# Reshaping a minibinder against a PhoU domain-containing protein

The starting design was a 63-residue minibinder with two helices available for packing, but it had no confidently predicted position on its target, a PhoU domain-containing protein from the PVC group of bacteria. All structures and binding effects described here were computed, and none were measured.

Target sequence: MVSGQVPHEVTTKAHMQMRIADEYESLSDYIANVLKGIKKLKENKMKIEGPAQDKLLALHDRVSSYISKVDESMRAENPDHLVWAITEGAAIGQLMKDSRREHLERLQKEEVSPLFSLAYTDMLNFYRRMKDHALNIAEVVAGEK

Starting binder: MSEEERPDRLYRAVVRLVVELAKEVGNPELVARLFDIVFSKLDLDEEEIYAEFQRAVEEARRR

Here is the predicted structure of the unmutated complex.
């Protein structure tokens, strides 16, 4: 074992772990923001139902699976995981954009209230931010940053 | 109408995400940090969420 190499590798690994912890902290902030949004709508007697519920649940499930797979990449140093992370991350981004566009069409037809629309589009963005932070974790694990 | 008494599907899905994240991370210090951010910063007093989170922490420590 080369002593100079061991201190350097330990320092690099500790830096990576600190970066990953920061990303998980940011990710949990956006989880909290979704909870706060749900609570705010309930306090205003607004329900998340119909197409909005379907889209938010679909986005939630996809982001949740994405986070789970990123955790697997932390245990396996497989470069194919980063390619998947970038590709799936883009697909999640597109799902968010499609969901926002469909919602704006409903708002334009006055099928939903402007107050609900603000909370809904905020929650869509919070899920995208969760995905962004999970992608950052995958990039750190792969050495891409 | 009894929908006001039904659990919010998105709310419960988010609670599941918190629980699964705690299991997936598998690092007790990271789990404690996630707990502090979510429950301390938000001042959430949801007994069900707290109990599910603590169970996930115990499972993570056992593997």
């Amino acid at each position: 074992m080369v002593s100079g190499q061991v201190p350097h590798e330990v320092t690099t690994k500790a830096h990576m772990q600190m970066r990953i912890a920061d990303e998980y902290e940011s990710l949990s902030d956006y989880i909290a923001n979704v909870l706060k949004g749900i609570k705010k709508l309930k306090e205003n007697k607004m329900k998340i139902e119909g197409p909005a519920q379907d889209k938010l649940l679909a986005l939630h499930d996809r982001v949740s699976s994405y986070i789970s797979k990123v955790d697997e990449s932390m245990r396996a140093e497989n470069p194919d995981h980063l390619v998947w992370a970038i590709t799936e991350g883009a697909a999640i981004g597109q799902l968010m954009k499609d969901s926002r566009r469909e919602h704006l069409e409903r708002l334009q037809k006055e099928e939903v209230s402007p107050l609900f629309s603000l909370a809904y589009t905020d929650m869509l963005n919070f899920y995208r931010r969760m995905k962004d932070h999970a992608l950052n974790i995958a990039e750190v694990v792969a050495g891409e940053k | 109408m009894s929908e006001e008494e039904r659990p919010d599907r998105l709310y419960r899905a988010v609670v599941r995400l918190v629980v699964e994240l705690a299991k997936e991370v598998g690092n007790p210090e990271l789990v404690a940090r996630l707990f502090d951010i979510v429950f301390s910063k938000l001042d959430l007093d949801e007994e069900e969420i707290y109990a599910e989170f603590q169970r996930a922490v115990e499972e993570a420590r056992r593997r």

Each candidate carried one or more replacements in the binder and was compared with the reference, meaning the best design up to that point.

## 1. L17K

This replacement put a charged lysine in place of a helix 1 leucine, which had no assignable contacts. For the L17K variant, predicted affinity fell relative to the reference. It also lacked a reliable pose, so no contact could account for the drop, and the starting design was kept.

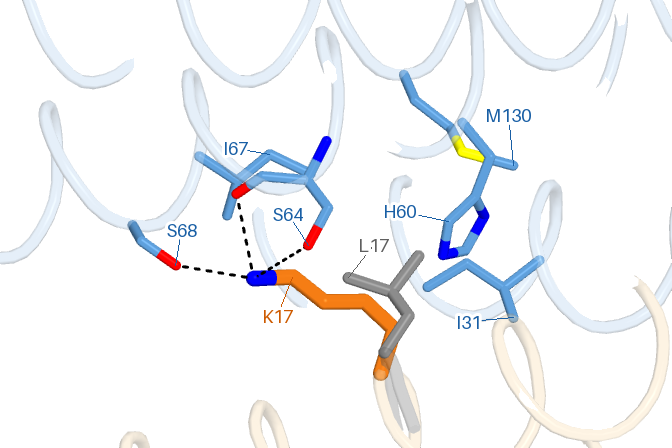
L17K with target I31, H60, S64, I67 and S68; in the close-ups, old side chains are gray, new ones orange and target residues blue. These views use one predicted model apiece and draw its polar contacts as dashes; the text counts only contacts that most of the models share.

## 2. E3W+L10A

Binder E3, in the opening loop, became tryptophan, while L10 in helix 1 shrank to alanine. Neither had known partners. Together they were expected to weaken the complex and were dropped. The placement remained uncertain, leaving the cause open.

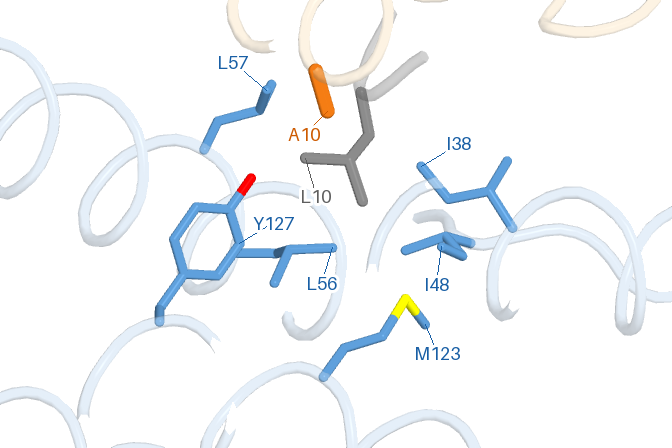
L10A with target I38, I48, L56, L57, M123 and Y127.

## 3. L10W+L34S

Two binder leucines without defined contacts changed, one to a large aromatic in helix 1 and one to a small polar residue in helix 2. The pair yielded a looser predicted binder and was set aside. No trustworthy pose emerged to show why.

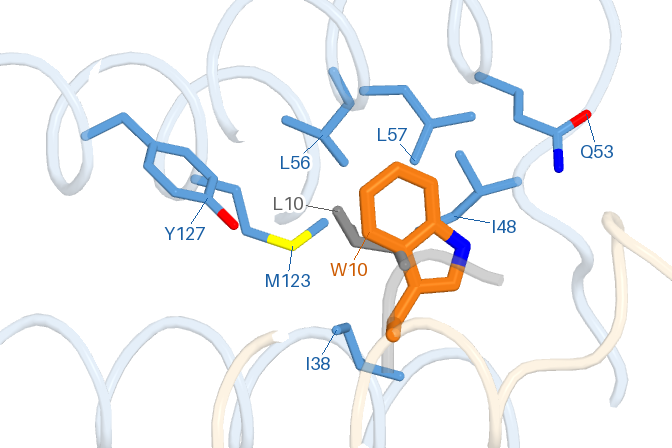
L10W with target I38, I48, Q53, L56, L57 and Y127.

## 4. A13M

Binder A13 in helix 1, also without an established partner, grew into a flexible methionine. With A13M, the design ended up binding worse in the model, and alanine stayed. Again there was no dependable interface to interpret.

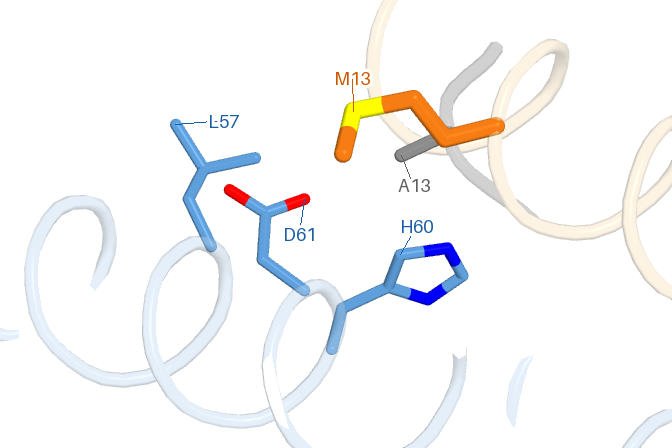
A13M with target L57, H60 and D61.

## 5. L10W

Here tryptophan replaced binder L10 on its own, still with no starting contacts to go by. This was likely a poorer binder than the reference, according to the prediction, and was discarded. Its pose was unresolved, but the result suggested that tryptophan alone was a liability here.

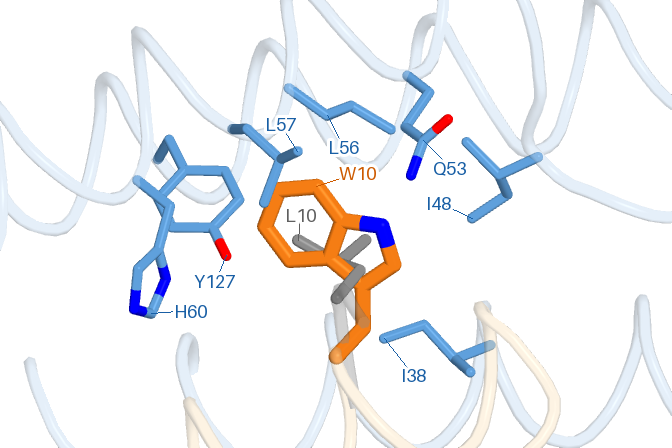
L10W with target I38, I48, Q53, L56, L57, H60 and Y127.

## 6. E24K

This replacement reversed the charge of a binder glutamate late in helix 1, whose contacts were undefined. Predicted binding improved, and E24K became the reference.

The binder now had a confident pose, in which its K24 made a hydrogen bond to target S68 and a backbone hydrogen bond with target R75. This stretch of the target includes the acidic D71 and E72, so removing a negative charge may have relieved repulsion.

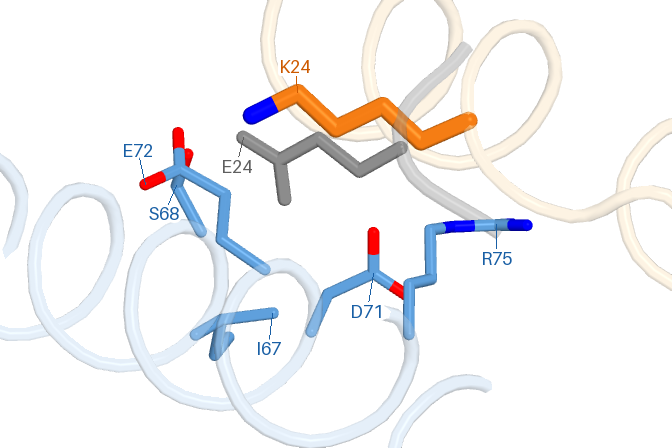
E24K with target I67, S68, D71, E72 and R75.

## 7. A13T+L34Y+V38A

Binder A13 lay against target H60 and shared a backbone hydrogen bond with it. In helix 2, binder L34 rested on target S28, and binder V38 grazed target L35. For the triple variant, computed affinity fell sharply, so the reference stood.

The confident pose was lost. Threonine favors helices less than alanine does, and tyrosine needs more room than leucine, but no single replacement could be blamed.

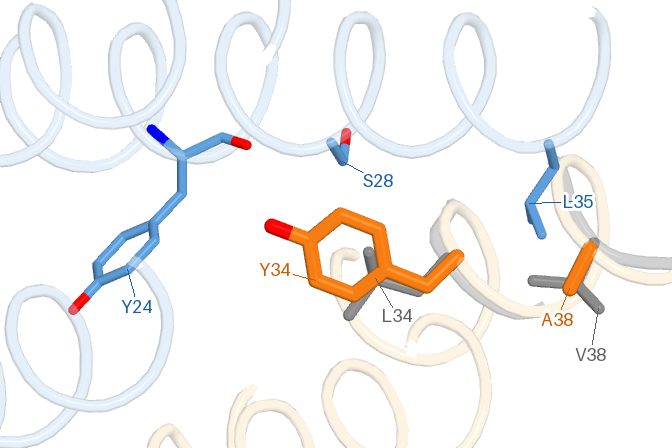
L34Y and V38A, laid onto the earlier design's pose, with target Y24, S28 and L35.

## 8. V15M+V25S

Both binder valines sat in helix 1, V15 just brushing target L35 and V25 leaning on target Y24. Their replacement was expected to strengthen the complex, and both changes were carried forward.

Binder M15 packed against target L35, while S25 had no steady partner. Elsewhere, binder L10 gained contact with target H60 and binder R33 a hydrogen bond to target S28, while binder L21, L34 and L42 lost packing on target Y24, S28 and A32, respectively. Methionine's longer reach may have helped, but with the interface shifting this widely, the credit belonged to the pair.

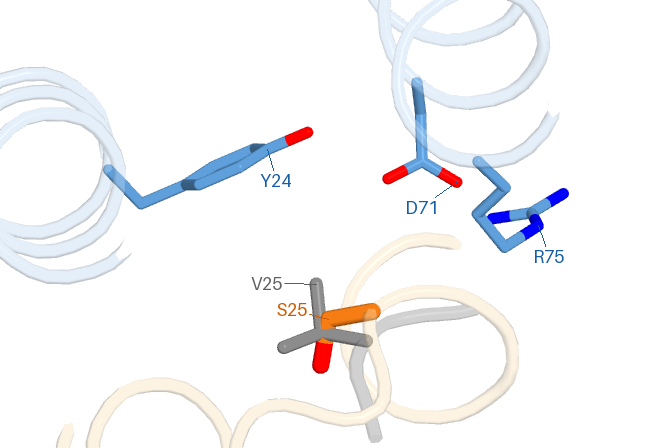
V25S with target Y24, D71 and R75.

## 9. R9Q+L30V+R33M

Binder R9 in helix 1 lay along target Q53 and L57, hydrogen bonding to Q53. In helix 2, binder L30 touched target Y24, and binder R33 formed salt bridges with target E25 and D29 plus a hydrogen bond to S28. These replacements yielded a looser predicted binder and were not kept.

Binder Q9 retained only target L57, V30 still met target Y24, and M33 merely packed on target E25. Losing both arginines' polar contacts was a plausible cost, since methionine in particular cannot pair with an acidic patch.

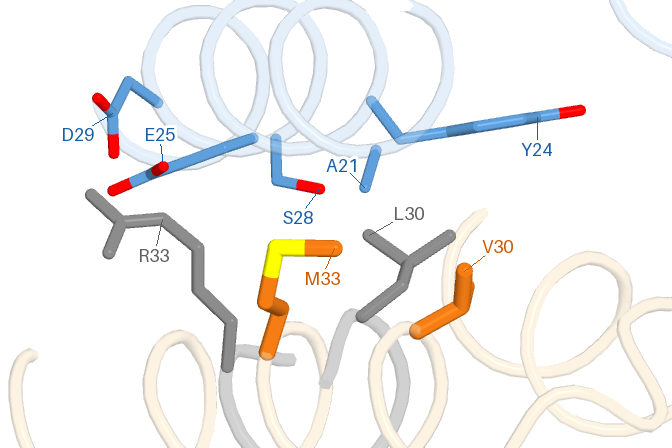
R33M and L30V with target A21, Y24, E25, S28 and D29.

## 10. L10W+A13H+I37M

Binder L10 nestled among target I38, L56, L57 and H60, binder A13 also met H60, and binder I37 in helix 2 covered target S28 and A32. With these replacements, the design ended up binding far worse in the model and was dropped.

No reliable pose remained. Tryptophan may have been too bulky for the leucine's pocket, in keeping with its earlier result alone, though the other changes could have contributed.

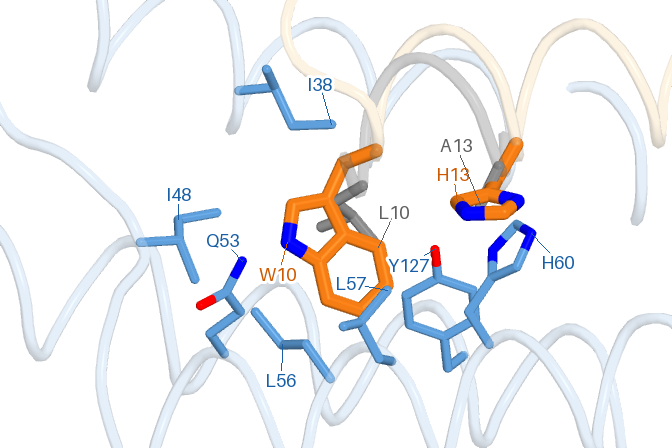
L10W and A13H with target I38, I48, Q53, L56, L57, H60 and Y127.

## 11. L21M+L42M

Binder L21 in helix 1 made only glancing contact with target Y24, L27, I31 and I67. Binder L42 in helix 2 packed against target L35 and K36, with a backbone hydrogen bond to K39. The double methionine variant was predicted to be on par with the reference, which stayed in place.

Binder M21 settled onto target L27 and I31, whereas M42 had no lasting contact. A gain at one end may have offset a loss at the other.

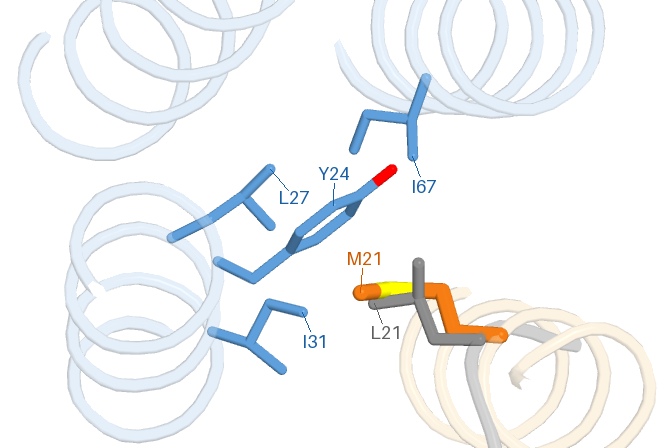
L21M with target Y24, L27, I31 and I67.

## 12. V14A+L34F+L42K

Binder V14 in helix 1 packed on target L35 and H60, binder L34 skimmed target S28, and binder L42 held its contacts with target L35, K36 and K39. Predicted binding was severely impaired, and the candidate was discarded.

It could no longer be placed with confidence. Alanine may have left a cavity, and the new lysine could have been repelled by target K36 and K39, but these effects were not separated from that of the phenylalanine.

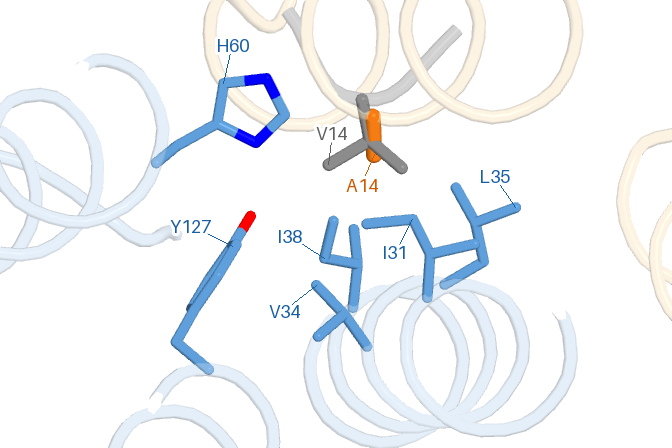
V14A with target I31, V34, L35, I38, H60 and Y127.

## 13. R9F

Phenylalanine replaced binder R9, which lay along target Q53 and L57 and hydrogen bonded to Q53. For the R9F variant, computed affinity fell steeply, so arginine stayed.

The pose became uncertain. Glutamine here had preserved a pose without that hydrogen bond, so the lost bond was probably not the whole explanation. A rigid, nonpolar ring may simply have suited this partly polar spot badly.

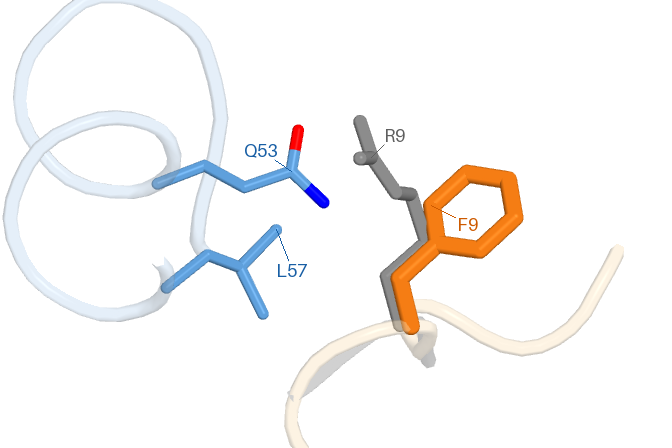
R9F with target Q53 and L57.

## 14. L10I+Y11M+L34M

Binder L10 contacted target I38, L56, L57 and H60, its neighbor Y11 rested on target L35 and I38, and binder L34 only brushed target S28. The three replacements were expected to strengthen the complex, and the candidate became the reference.

Binder I10 gave up target H60 but added I48 and Q53. Binder M11 kept only target I38, and M34 packed on target S28. Binder V14 traded target H60 for I31, V34 and I38, while binder R9 lost its hydrogen bond to target Q53 and binder L30 left target Y24. Together, the changes may have seated helix 1 more snugly on the hydrophobic surface.

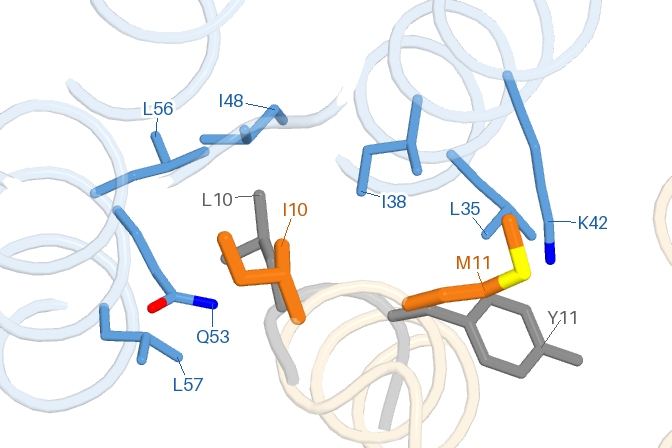
L10I and Y11M with target L35, I38, K42, I48, Q53, L56 and L57.

## 15. I10M+R33D

Binder I10 occupied the pocket formed by target I38, I48, Q53, L56 and L57, while binder R33 paired with target E25 and D29. Replacing both yielded a looser predicted binder, and the reference was retained.

Binder M10 reached target Y127 but lost I48 and Q53, and binder D33 had no steady partner. An aspartate facing two acidic residues was a likely penalty, although the altered pocket packing might also have mattered.

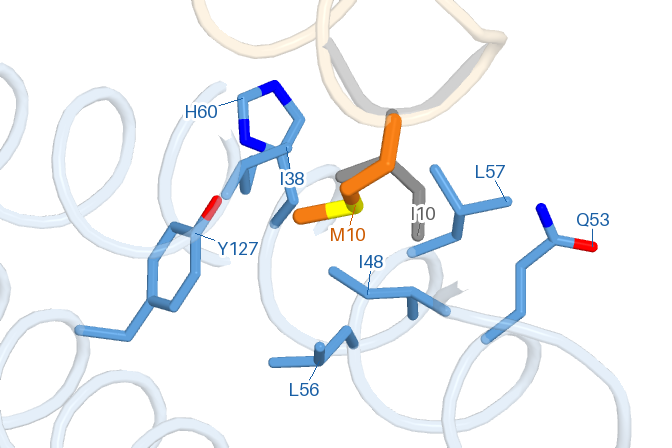
I10M with target I38, I48, Q53, L56, L57, H60 and Y127.

## 16. L21V

Binder L21, by now packed against target L27, I31 and I67, was shortened to valine. With L21V, the design ended up binding better in the model and became the reference.

Binder V21 kept target L27 and I31 but not I67. Binder A13 lost its backbone hydrogen bond with target H60, and binder V14 and V38 lost packing on target I38 and L35, respectively. These losses did not explain the gain, though a compact side chain may have fitted with less strain.

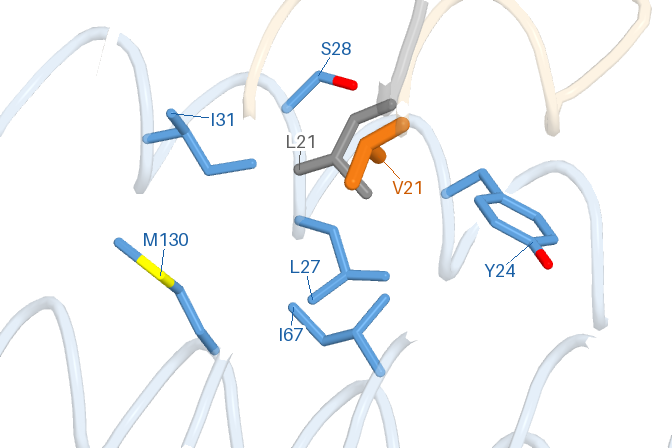
L21V with target Y24, L27, S28, I31 and I67.

## 17. K24Q

Neutral glutamine replaced binder K24, which lay against target D71 and made a backbone hydrogen bond with target R75. K24Q was predicted to be about level with the reference, so lysine stayed.

Glutamine preserved both contacts and added target Y24, which binder L30 also regained. Positive charge therefore seemed dispensable, and the earlier gain at this position may have come mainly from removing glutamate.

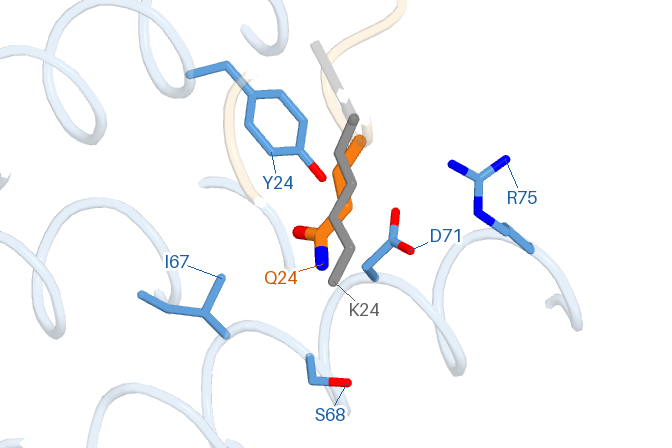
K24Q with target Y24, I67, S68, D71 and R75.

## 18. A13R

Binder A13, resting on target H60, became a long, positively charged arginine. Predicted binding was essentially unchanged, and the replacement was not carried forward.

Binder R13 packed on target L57 and H60 and formed a salt bridge with target D61. Exposed salt bridges often gain little, because they displace water and restrain a flexible side chain, which may have been the case here.

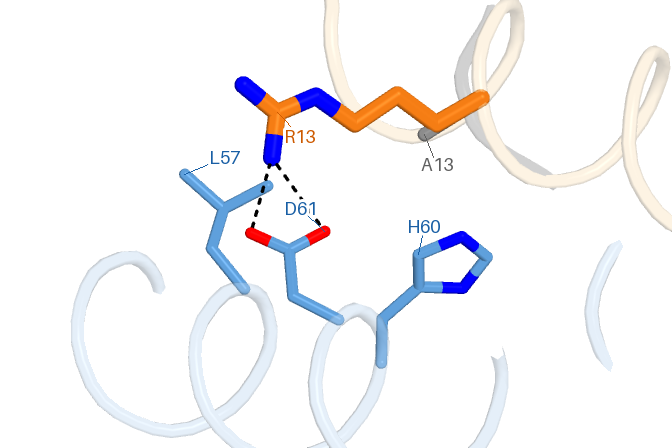
A13R with target L57, H60 and D61.

## 19. P7H+V21L+D43G

Binder P7 had no steady target contact and binder D43 only grazed target K39, both from loops. Binder V21 packed on target L27 and I31. For this variant, predicted affinity fell drastically, and the reference stood.

The confident pose disappeared. Restoring leucine undid a favorable change, but earlier designs had held a pose with it. Removing proline and adding glycine may also have made the loops too flexible.

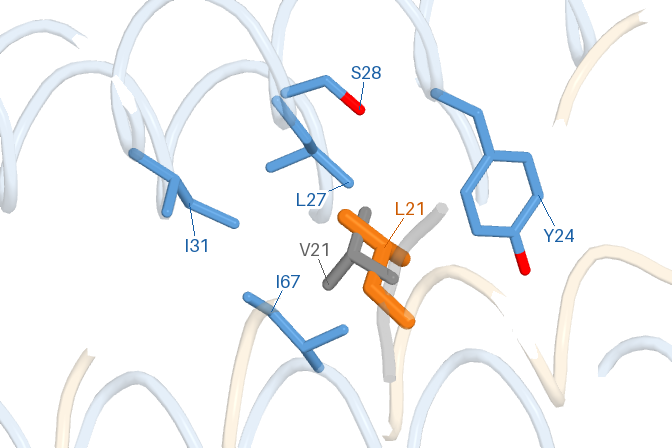
V21L with target Y24, L27, S28, I31 and I67.

## The best design

Candidate 16 was the best overall, with a confident interface and far better predicted binding than the start. It carried L10I+Y11M+V15M+L21V+E24K+V25S+L34M.

Final binder: MSEEERPDRIMRAVMRLVVEVAKKSGNPELVARMFDIVFSKLDLDEEEIYAEFQRAVEEARRR

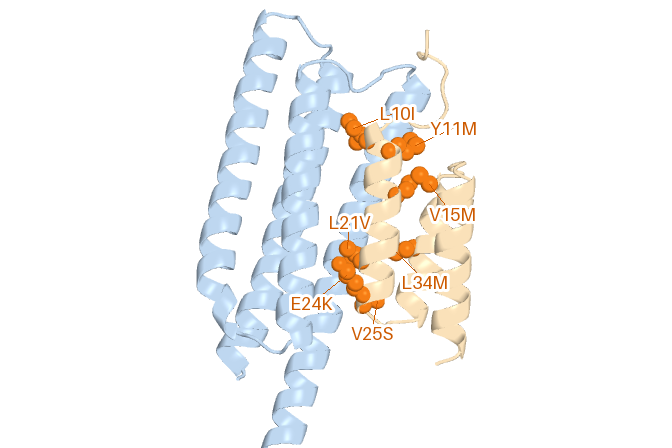
The final complex, with the target pale blue, the binder pale orange and side chains that differ from the start as orange spheres.

## What this target wants from a binder

The predictions favored a helix 1 face of small to medium hydrophobic side chains. Binder I10 filled the pocket around target I38, I48, L56 and L57, with binder M11 and M15 covering target I38 and L35. Binder V14, L17, V18 and V21 all met target I31, and binder A13, V14 and L17 lay against target H60. At binder position 21, valine was preferred to leucine. Binder M34 on target S28, and L42 and L44 on target L35, extended the packing.

Around that core, the models favored lysine or glutamine at binder position 24, near target D71, and arginine at binder position 33, opposite target E25 and D29. The support for arginine, like that for I10 and the methionines, came only from combined replacements.

The predictions argued against acidic residues at binder positions 24 and 33, phenylalanine at 9 and tryptophan at 10. Aromatics at binder position 34 were also suspect, though never tested alone. Extra contacts were no guarantee of a gain: a new salt bridge from binder position 13 left predicted binding level, while the shorter valine at 21 improved it.